User: The target is toluate 1,2-dioxygenase subunit beta from Pseudomonas putida.

Target sequence: MTISYEAVRDFLYREARYLDDKQWESWLEMYAPDATFWMPAWDDRDQLTEDPQSQISLIWYGNRSGLEDRVFRIKTERSSATIPDTRTSHNISNLELLEQSDGVCKLRYNWHTMNYRYKTVDHFFGTNFCTLDTCGETPLITAKKVVLKNDYIRQVIDVYHV

Starting minibinder: EELILAIRLRGDRYRVRANFDDDNDIQSLLVEGRRGNDATFTIHRDDDHYDVFIYDADDGELIQEAVNVRRR

In silico complex, binder last:
């Protein structure tokens, strides 16, 4: 089973919209329950770490429960009057479908997120590698690798920045 | 049990060596930065992973979280 480039593009644009519009439950439903979410780190030789099982990661979730926990924290913190909401704009470009077979699609794309908080715009950018299960009525993310290219970060990175 | 990790953060390069006892308590922590940029590290060991927290040494603010899966 194969998926068109346009359908993948629309799926990724939908994910970006869910994050920007804070539609957290809809965003989570795009991920398979066993989906991995991985943001590797840059090491002391300026190389991206390659194995989340043996090397350091900025974020590593072996299934969707970590993302669910982050959403829960976001919703709890947003109910506090002392924490201002952030505003984001996720921008997706340069989508490439890398391979497809047997209901699995692997792809890459560049991303850039502008984050506004405390009168300051922060920029986060990089490249994502994503694996989709395309067997069902709609695709599900089964793995996402987020390569963050900033190594100077003035606030803790969360899932809605990438 | 020893954890060795390396990470680039805010233009500096850190090597970290930490030792833990059988109760997951840290026994020693050595942090080596290259350019004198100061970050302090706190590392917690669980059964499956190490949670790493990195703070600005001057103001004590958390600047980065990281994780290292404990070997299989």
């Amino acid at each position: 089973m194969t998926i068109s480039y346009e359908a993948v593009r629309d799926f990724l644009y939908r994910e970006a919209r869910y994050l920007d519009d804070k539609q957290w439950e809809s965003w989570l439903e795009m991920y398979a329950p066993d989906a991995t979410f991985w943001m590797p780190a840059w090491d002391d030789r300026d190389q991206l770490t390659e194995d989340p099982q043996s090397q350091i990661s900025l974020i590593w979730y072996g299934n969707r429960s970590g993302l669910e926990d982050r959403v829960f924290r976001i919703k709890t913190e947003r109910s506090s009057a002392t924490i201002p909401d952030t505003r984001t704009s996720h921008n997706i470009s340069n989508l490439e479908l890398l391979e497809q077979s047997d209901g699995v699609c692997k792809l890459r794309y560049n991303w850039h997120t502008m984050n506004y908080r405390y009168k300051t715009v922060d920029h986060f950018f990089g490249t994502n590698f994503c694996t989709l299960d395309t067997c069902g009525e709609t695709p599900l993310i089964t793995a996402k690798k987020v390569v963050l290219k900033n190594d100077y970060i003035r606030q803790v990175i969360d899932v809605y920045h990438v | 049990e020893e954890l060795i990790l390396a990470i680039r953060l805010r233009g500096d390069r850190y090597r970290v060596r930490a030792n833990f006892d059988d109760d997951n308590d840290i026994q020693s922590l050595l942090v080596e930065g290259r350019r004198g940029n100061d970050a302090t590290f706190t590392i917690h060991r669980d059964d499956d992973h190490y949670d790493v927290f990195i703070y600005d040494a001057d103001d004590g603010e958390l600047i980065q979280e990281a994780v290292n899966v404990r070997r299989r």

Reply: All structures and effects here come from comparing computed predictions, not from measurement.

User: Any binding benefit from swapping the binder's Asn68 to Gln and Val69 to Pro?

Reply: Yes, a predicted benefit, and this candidate becomes the parent. Gln68 keeps the hydrogen bond to the backbone of target Ile56 and adds one to that of Ser54, plausibly through its longer reach. Pro69 lies against target Gln53, Ser54 and Gln55, whereas valine met Pro52 and Gln53. Neither swap can be credited alone.

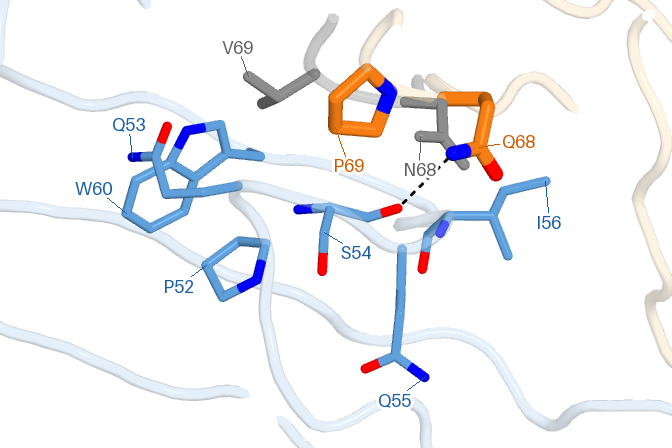
Asn68 to Gln and Val69 to Pro, with old side chains gray, new ones orange, and target Pro52 to Ile56 and Trp60 blue. Throughout, dashed lines are the polar contacts of just the one model drawn; the text follows the consensus of the predictions, so the two can differ.

User: Evaluate Arg10 to Val with Arg13 to Lys: better binder, worse binder, or equivalent?

Reply: About equivalent in the prediction, so the parent stays. Val10 keeps the backbone pairing with target Asp151 and the contact with Tyr152, but loses a hydrogen bond to Ile153. Lys13, still positive, preserves the salt bridge to target Asp46.

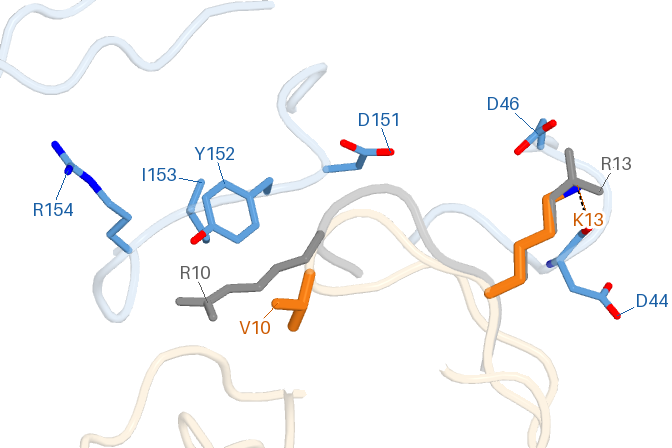
Arg10 to Val and Arg13 to Lys, near target Asp44, Asp46, Asp151 and Tyr152.

User: Is Gln68 to Leu expected to increase affinity?

Reply: No; a decrease is expected. Leucine still touches target Gln55 and Ile56, but its nonpolar side chain cannot hydrogen-bond to the backbone of Ser54 and Ile56. As this is the only swap, those bonds probably matter.

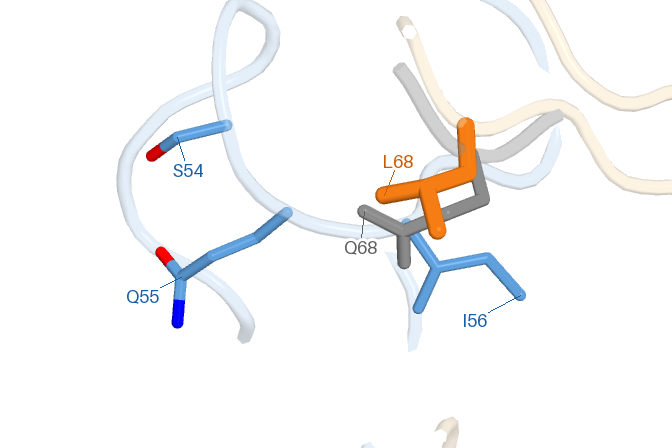
Gln68 to Leu beside target Ser54, Gln55 and Ile56.

User: What would you expect from Ile7 to Val together with Gln68 to Leu?

Reply: Expect weaker binding, likely. Binder position 68 again loses both hydrogen bonds, and the shorter Val7 only grazes target Ala41, where isoleucine rested. Since Leu68 is unfavorable by itself, valine's share is unclear.

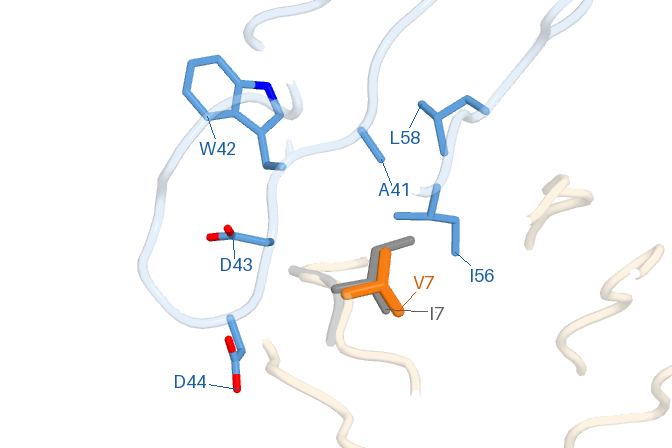
Ile7 to Val near target Ala41, Trp42 and Ile56.

User: Any benefit from Leu9 to Tyr, Gly11 to Tyr, Arg15 to His and Gln68 to Tyr?

Reply: None. The set is a large predicted liability, and the binder can no longer be placed reliably. In the parent, Leu9 and Gly11 skim target Asp151, and Arg15 skims Asp44. Losing Gln68's hydrogen bonds or adding three bulky rings could be responsible.

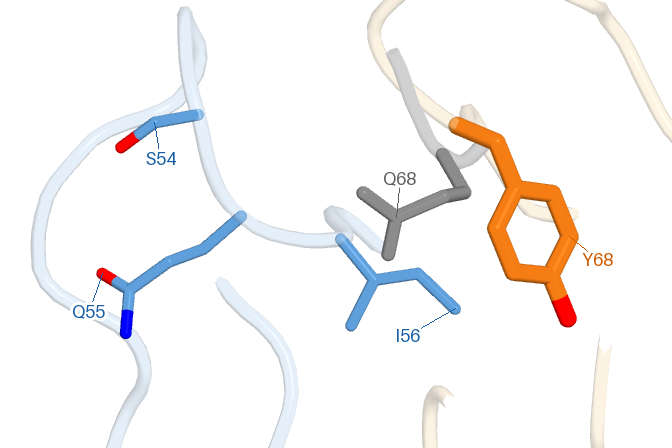
Gln68 to Tyr beside target Ser54, Gln55 and Ile56.

User: Is the binder better, worse or equivalent with Glu65 to Val?

Reply: Far worse, by prediction, with no dependable bound arrangement. Glu65 lies against target Val156 in the parent, a contact that does not explain so large a drop.

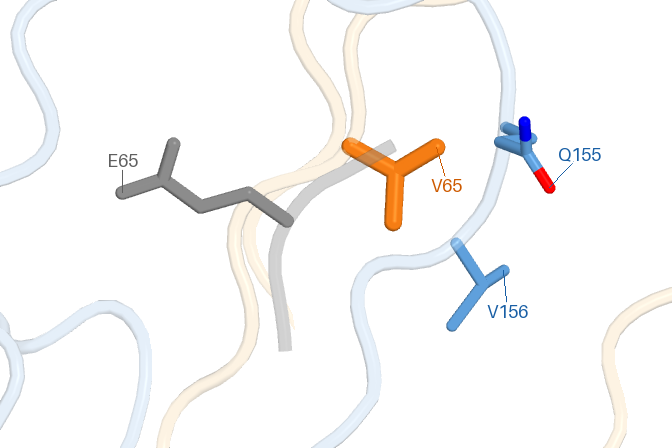
Glu65 to Val near target Gln155 and Val156, with the old binder overlaid on the new pose.

User: Should Arg10 to His with Gln64 to Val raise affinity?

Reply: No; little change is expected. His10 retains arginine's hydrogen bonds to the backbone of target Asp151 and Ile153, along with the Tyr152 contact. Binder position 64 trades target Leu58 for Ile153. Position 10 seems tolerant, perhaps because its pairing with Asp151 uses only main-chain atoms. The first candidate remains the parent.

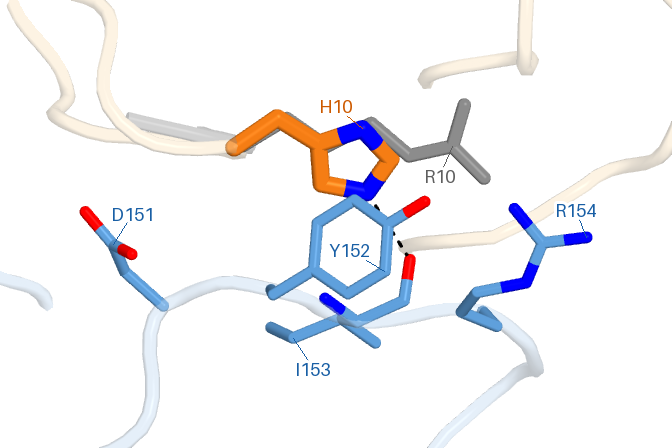
Arg10 to His beside target Asp151, Tyr152, Ile153 and Arg154.

User: What would you expect if Pro69 to Leu were applied?

Reply: Expect stronger binding, probably; this becomes the parent. Proline touched target Gln53, Ser54 and Gln55. Leucine instead sits against Pro52, Gln53 and Trp60 and forms a backbone hydrogen bond with Pro52. It has the backbone NH that proline lacks and a greasy side chain suited to tryptophan, and both may help.

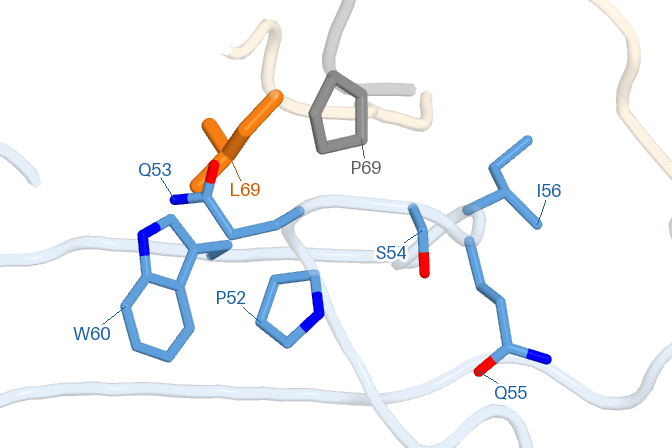
Pro69 to Leu near target Pro52, Gln53 and Trp60.

User: Any binding benefit from Phe53 to His and Glu65 to Thr?

Reply: No predicted benefit, and no harm. Binder position 53 makes no lasting target contact either way, while Thr65 only brushes target Leu58 and Val156. Glutamate thus appears dispensable here. Threonine resembles valine in shape, so its polarity may be why it is tolerated, though the parent also differs.

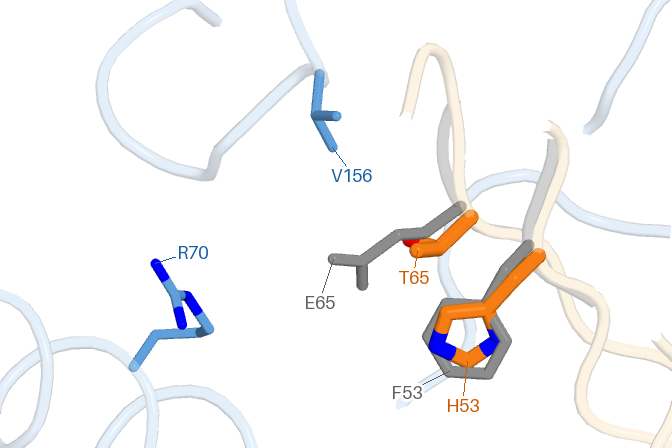
Glu65 to Thr and Phe53 to His, with target Arg70 and Val156.

User: Evaluate Gln27 to Arg with Ile63 to Leu: better, worse or equivalent?

Reply: Equivalent, as modelled, so neither is kept. Binder position 27 has no stable partner on the target, and either side chain at 63 hardly reaches target Gln155 and Val156.

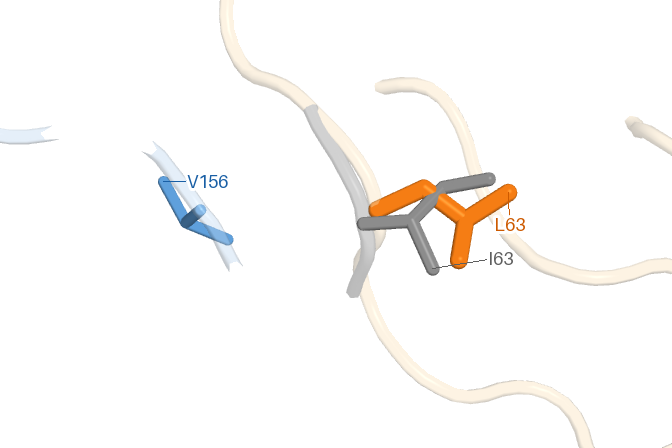
Ile63 to Leu near target Val156.

User: Are Ala6 to Lys, Ile7 to Gln, Arg8 to Asn and Val67 to Leu expected to increase affinity?

Reply: No; a large decrease is expected, and the binder's placement becomes uncertain. In the parent, Ala6 touches target Asp44, and Ile7 meets Ala41 and Ile56. Binder Arg8 pairs with the backbone of target Trp42 and forms salt bridges with Asp46 and Asp151, which neutral asparagine cannot make. Binder Val67 pairs with target Ser57 and contacts Ile59 and Trp60. Both contact strands change at once, so no single swap takes the blame.

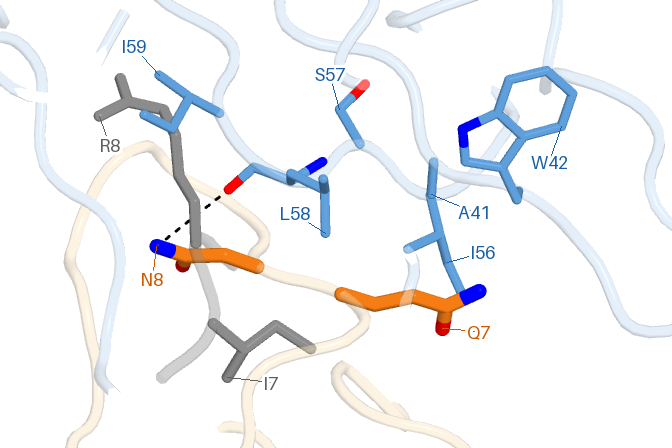
Arg8 to Asn and Ile7 to Gln near target Ala41, Trp42 and Ile56, with the old binder overlaid on the new pose.

User: What would you expect from Ile4 to Glu, Leu5 to Phe, Ser28 to Val and Leu30 to Arg?

Reply: Expect stronger binding, probably, and all four pass into the parent. Only binder position 5 steadily touches the target, at Ile56 both before and after. The ring may cover that hydrophobic side chain better, or the other swaps may help the fold; the contacts do not settle it.

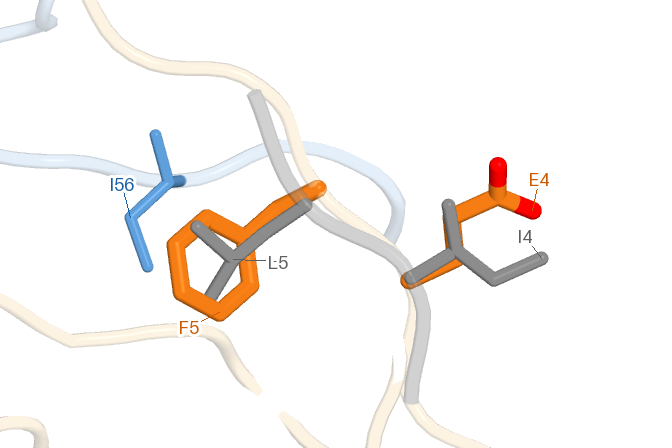
Leu5 to Phe and Ile4 to Glu, with target Ile56.

User: Any benefit from Ile63 to Glu, Glu65 to Thr, Leu69 to Pro and Arg71 to Pro?

Reply: None. Together they are a large predicted liability. Glu63 gains a backbone hydrogen bond with target Val156, but Thr65 gives up the salt bridges that Glu65 makes in this parent with target Arg70 and Arg73. Pro69 loses target Pro52 and Trp60, and Pro71 loses Gln53. Undoing the favorable Leu69 swap probably contributes.

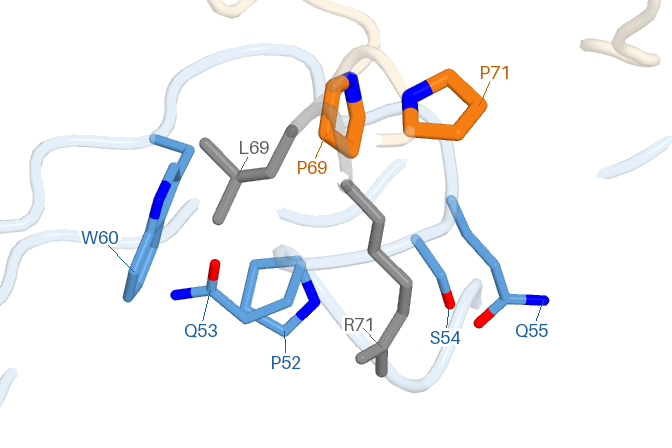
Leu69 to Pro and Arg71 to Pro near target Pro52, Gln53 and Trp60.

User: Evaluate Phe5 to Leu, Gly11 to Asn, Arg13 to His and Val67 to Ile: better, worse or equivalent?

Reply: Predicted to be equivalent, so the parent stands. Leu5 still meets target Ile56, and Asn11 remains peripheral. His13 replaces the salt bridge to target Asp46 with a hydrogen bond, and Ile67 keeps all of valine's partners. This cautions against crediting Phe5 alone for the earlier gain.

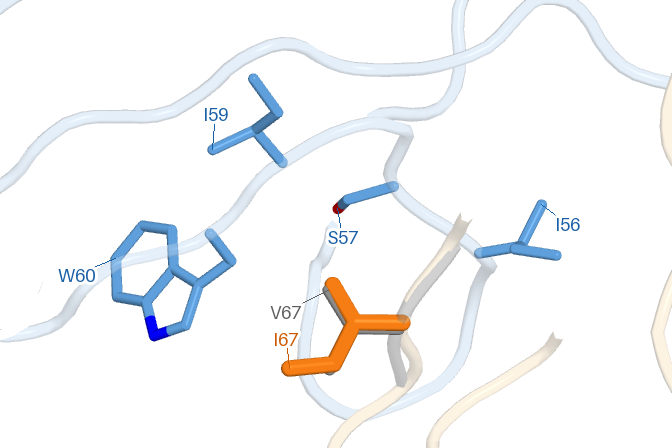
Val67 to Ile beside target Ser57, Ile59 and Trp60.

User: Should Phe5 to Leu, Ile7 to Leu, Phe53 to Asp and Gln68 to Ala increase affinity?

Reply: No; a decrease is expected. Leu5 and Leu7 both touch target Ile56, but position 7 loses Ala41, and binder Asp53 stays out of contact. Ala68 loses glutamine's hold on target Ser54, Gln55 and Ile56, and neighboring binder Leu69 loses its hydrogen bond to target Pro52. That fits a role for Gln68, although the other swaps may contribute.

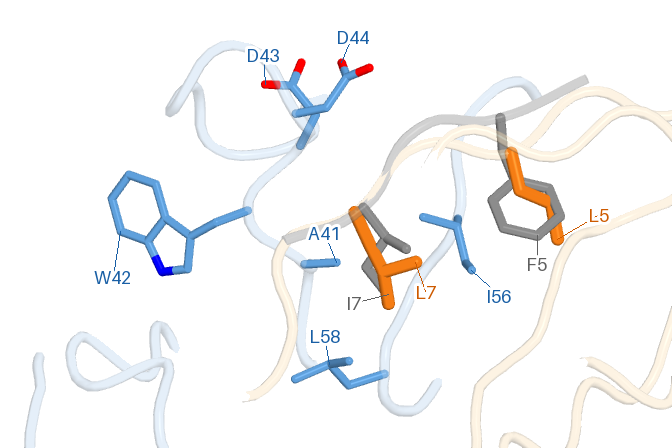
Ile7 to Leu and Phe5 to Leu near target Ala41, Ile56 and Leu58.

User: Which design comes out best overall?

Reply: The one combining Ile4 to Glu, Leu5 to Phe, Ser28 to Val, Leu30 to Arg, Asn68 to Gln and Val69 to Leu, the last by way of proline. It is predicted to bind far better than the start.

Final sequence: EELEFAIRLRGDRYRVRANFDDDNDIQVLRVEGRRGNDATFTIHRDDDHYDVFIYDADDGELIQEAVQLRRR

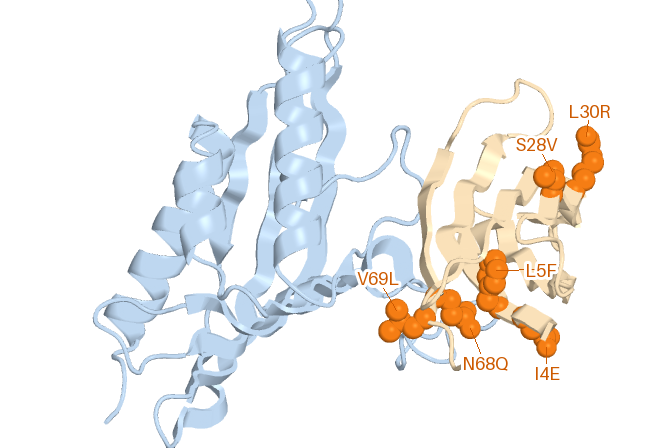
The final complex, with the target pale blue, the binder pale orange and side chains that differ from the start as orange spheres.

User: What does this target want from a binder?

Reply: The predictions favor two strands that hydrogen-bond to the target's backbone. On one, hydrophobic residues at binder positions 5 and 7 cover target Ile56 and Ala41, while binder Arg8 pairs with target Trp42 and offers a positive charge to Asp46 and Asp151. Nearby, binder position 10 accepts several side chains, and position 13 suits a positive or hydrogen-bonding partner for target Asp46.

On the other strand, they favor valine or isoleucine at 67 against target Ile59 and Trp60, glutamine at 68 for the backbone of target Ser54 and Ile56, and leucine at 69 for target Pro52 and Trp60. Single swaps support those last two choices. Binder position 65 appears to prefer a polar residue, with glutamate able to reach target Arg70 and Arg73.

The predictions argue against valine at 65, removing the amide at 68, returning to proline at 69, and replacing positions 6 to 8 and 67 together.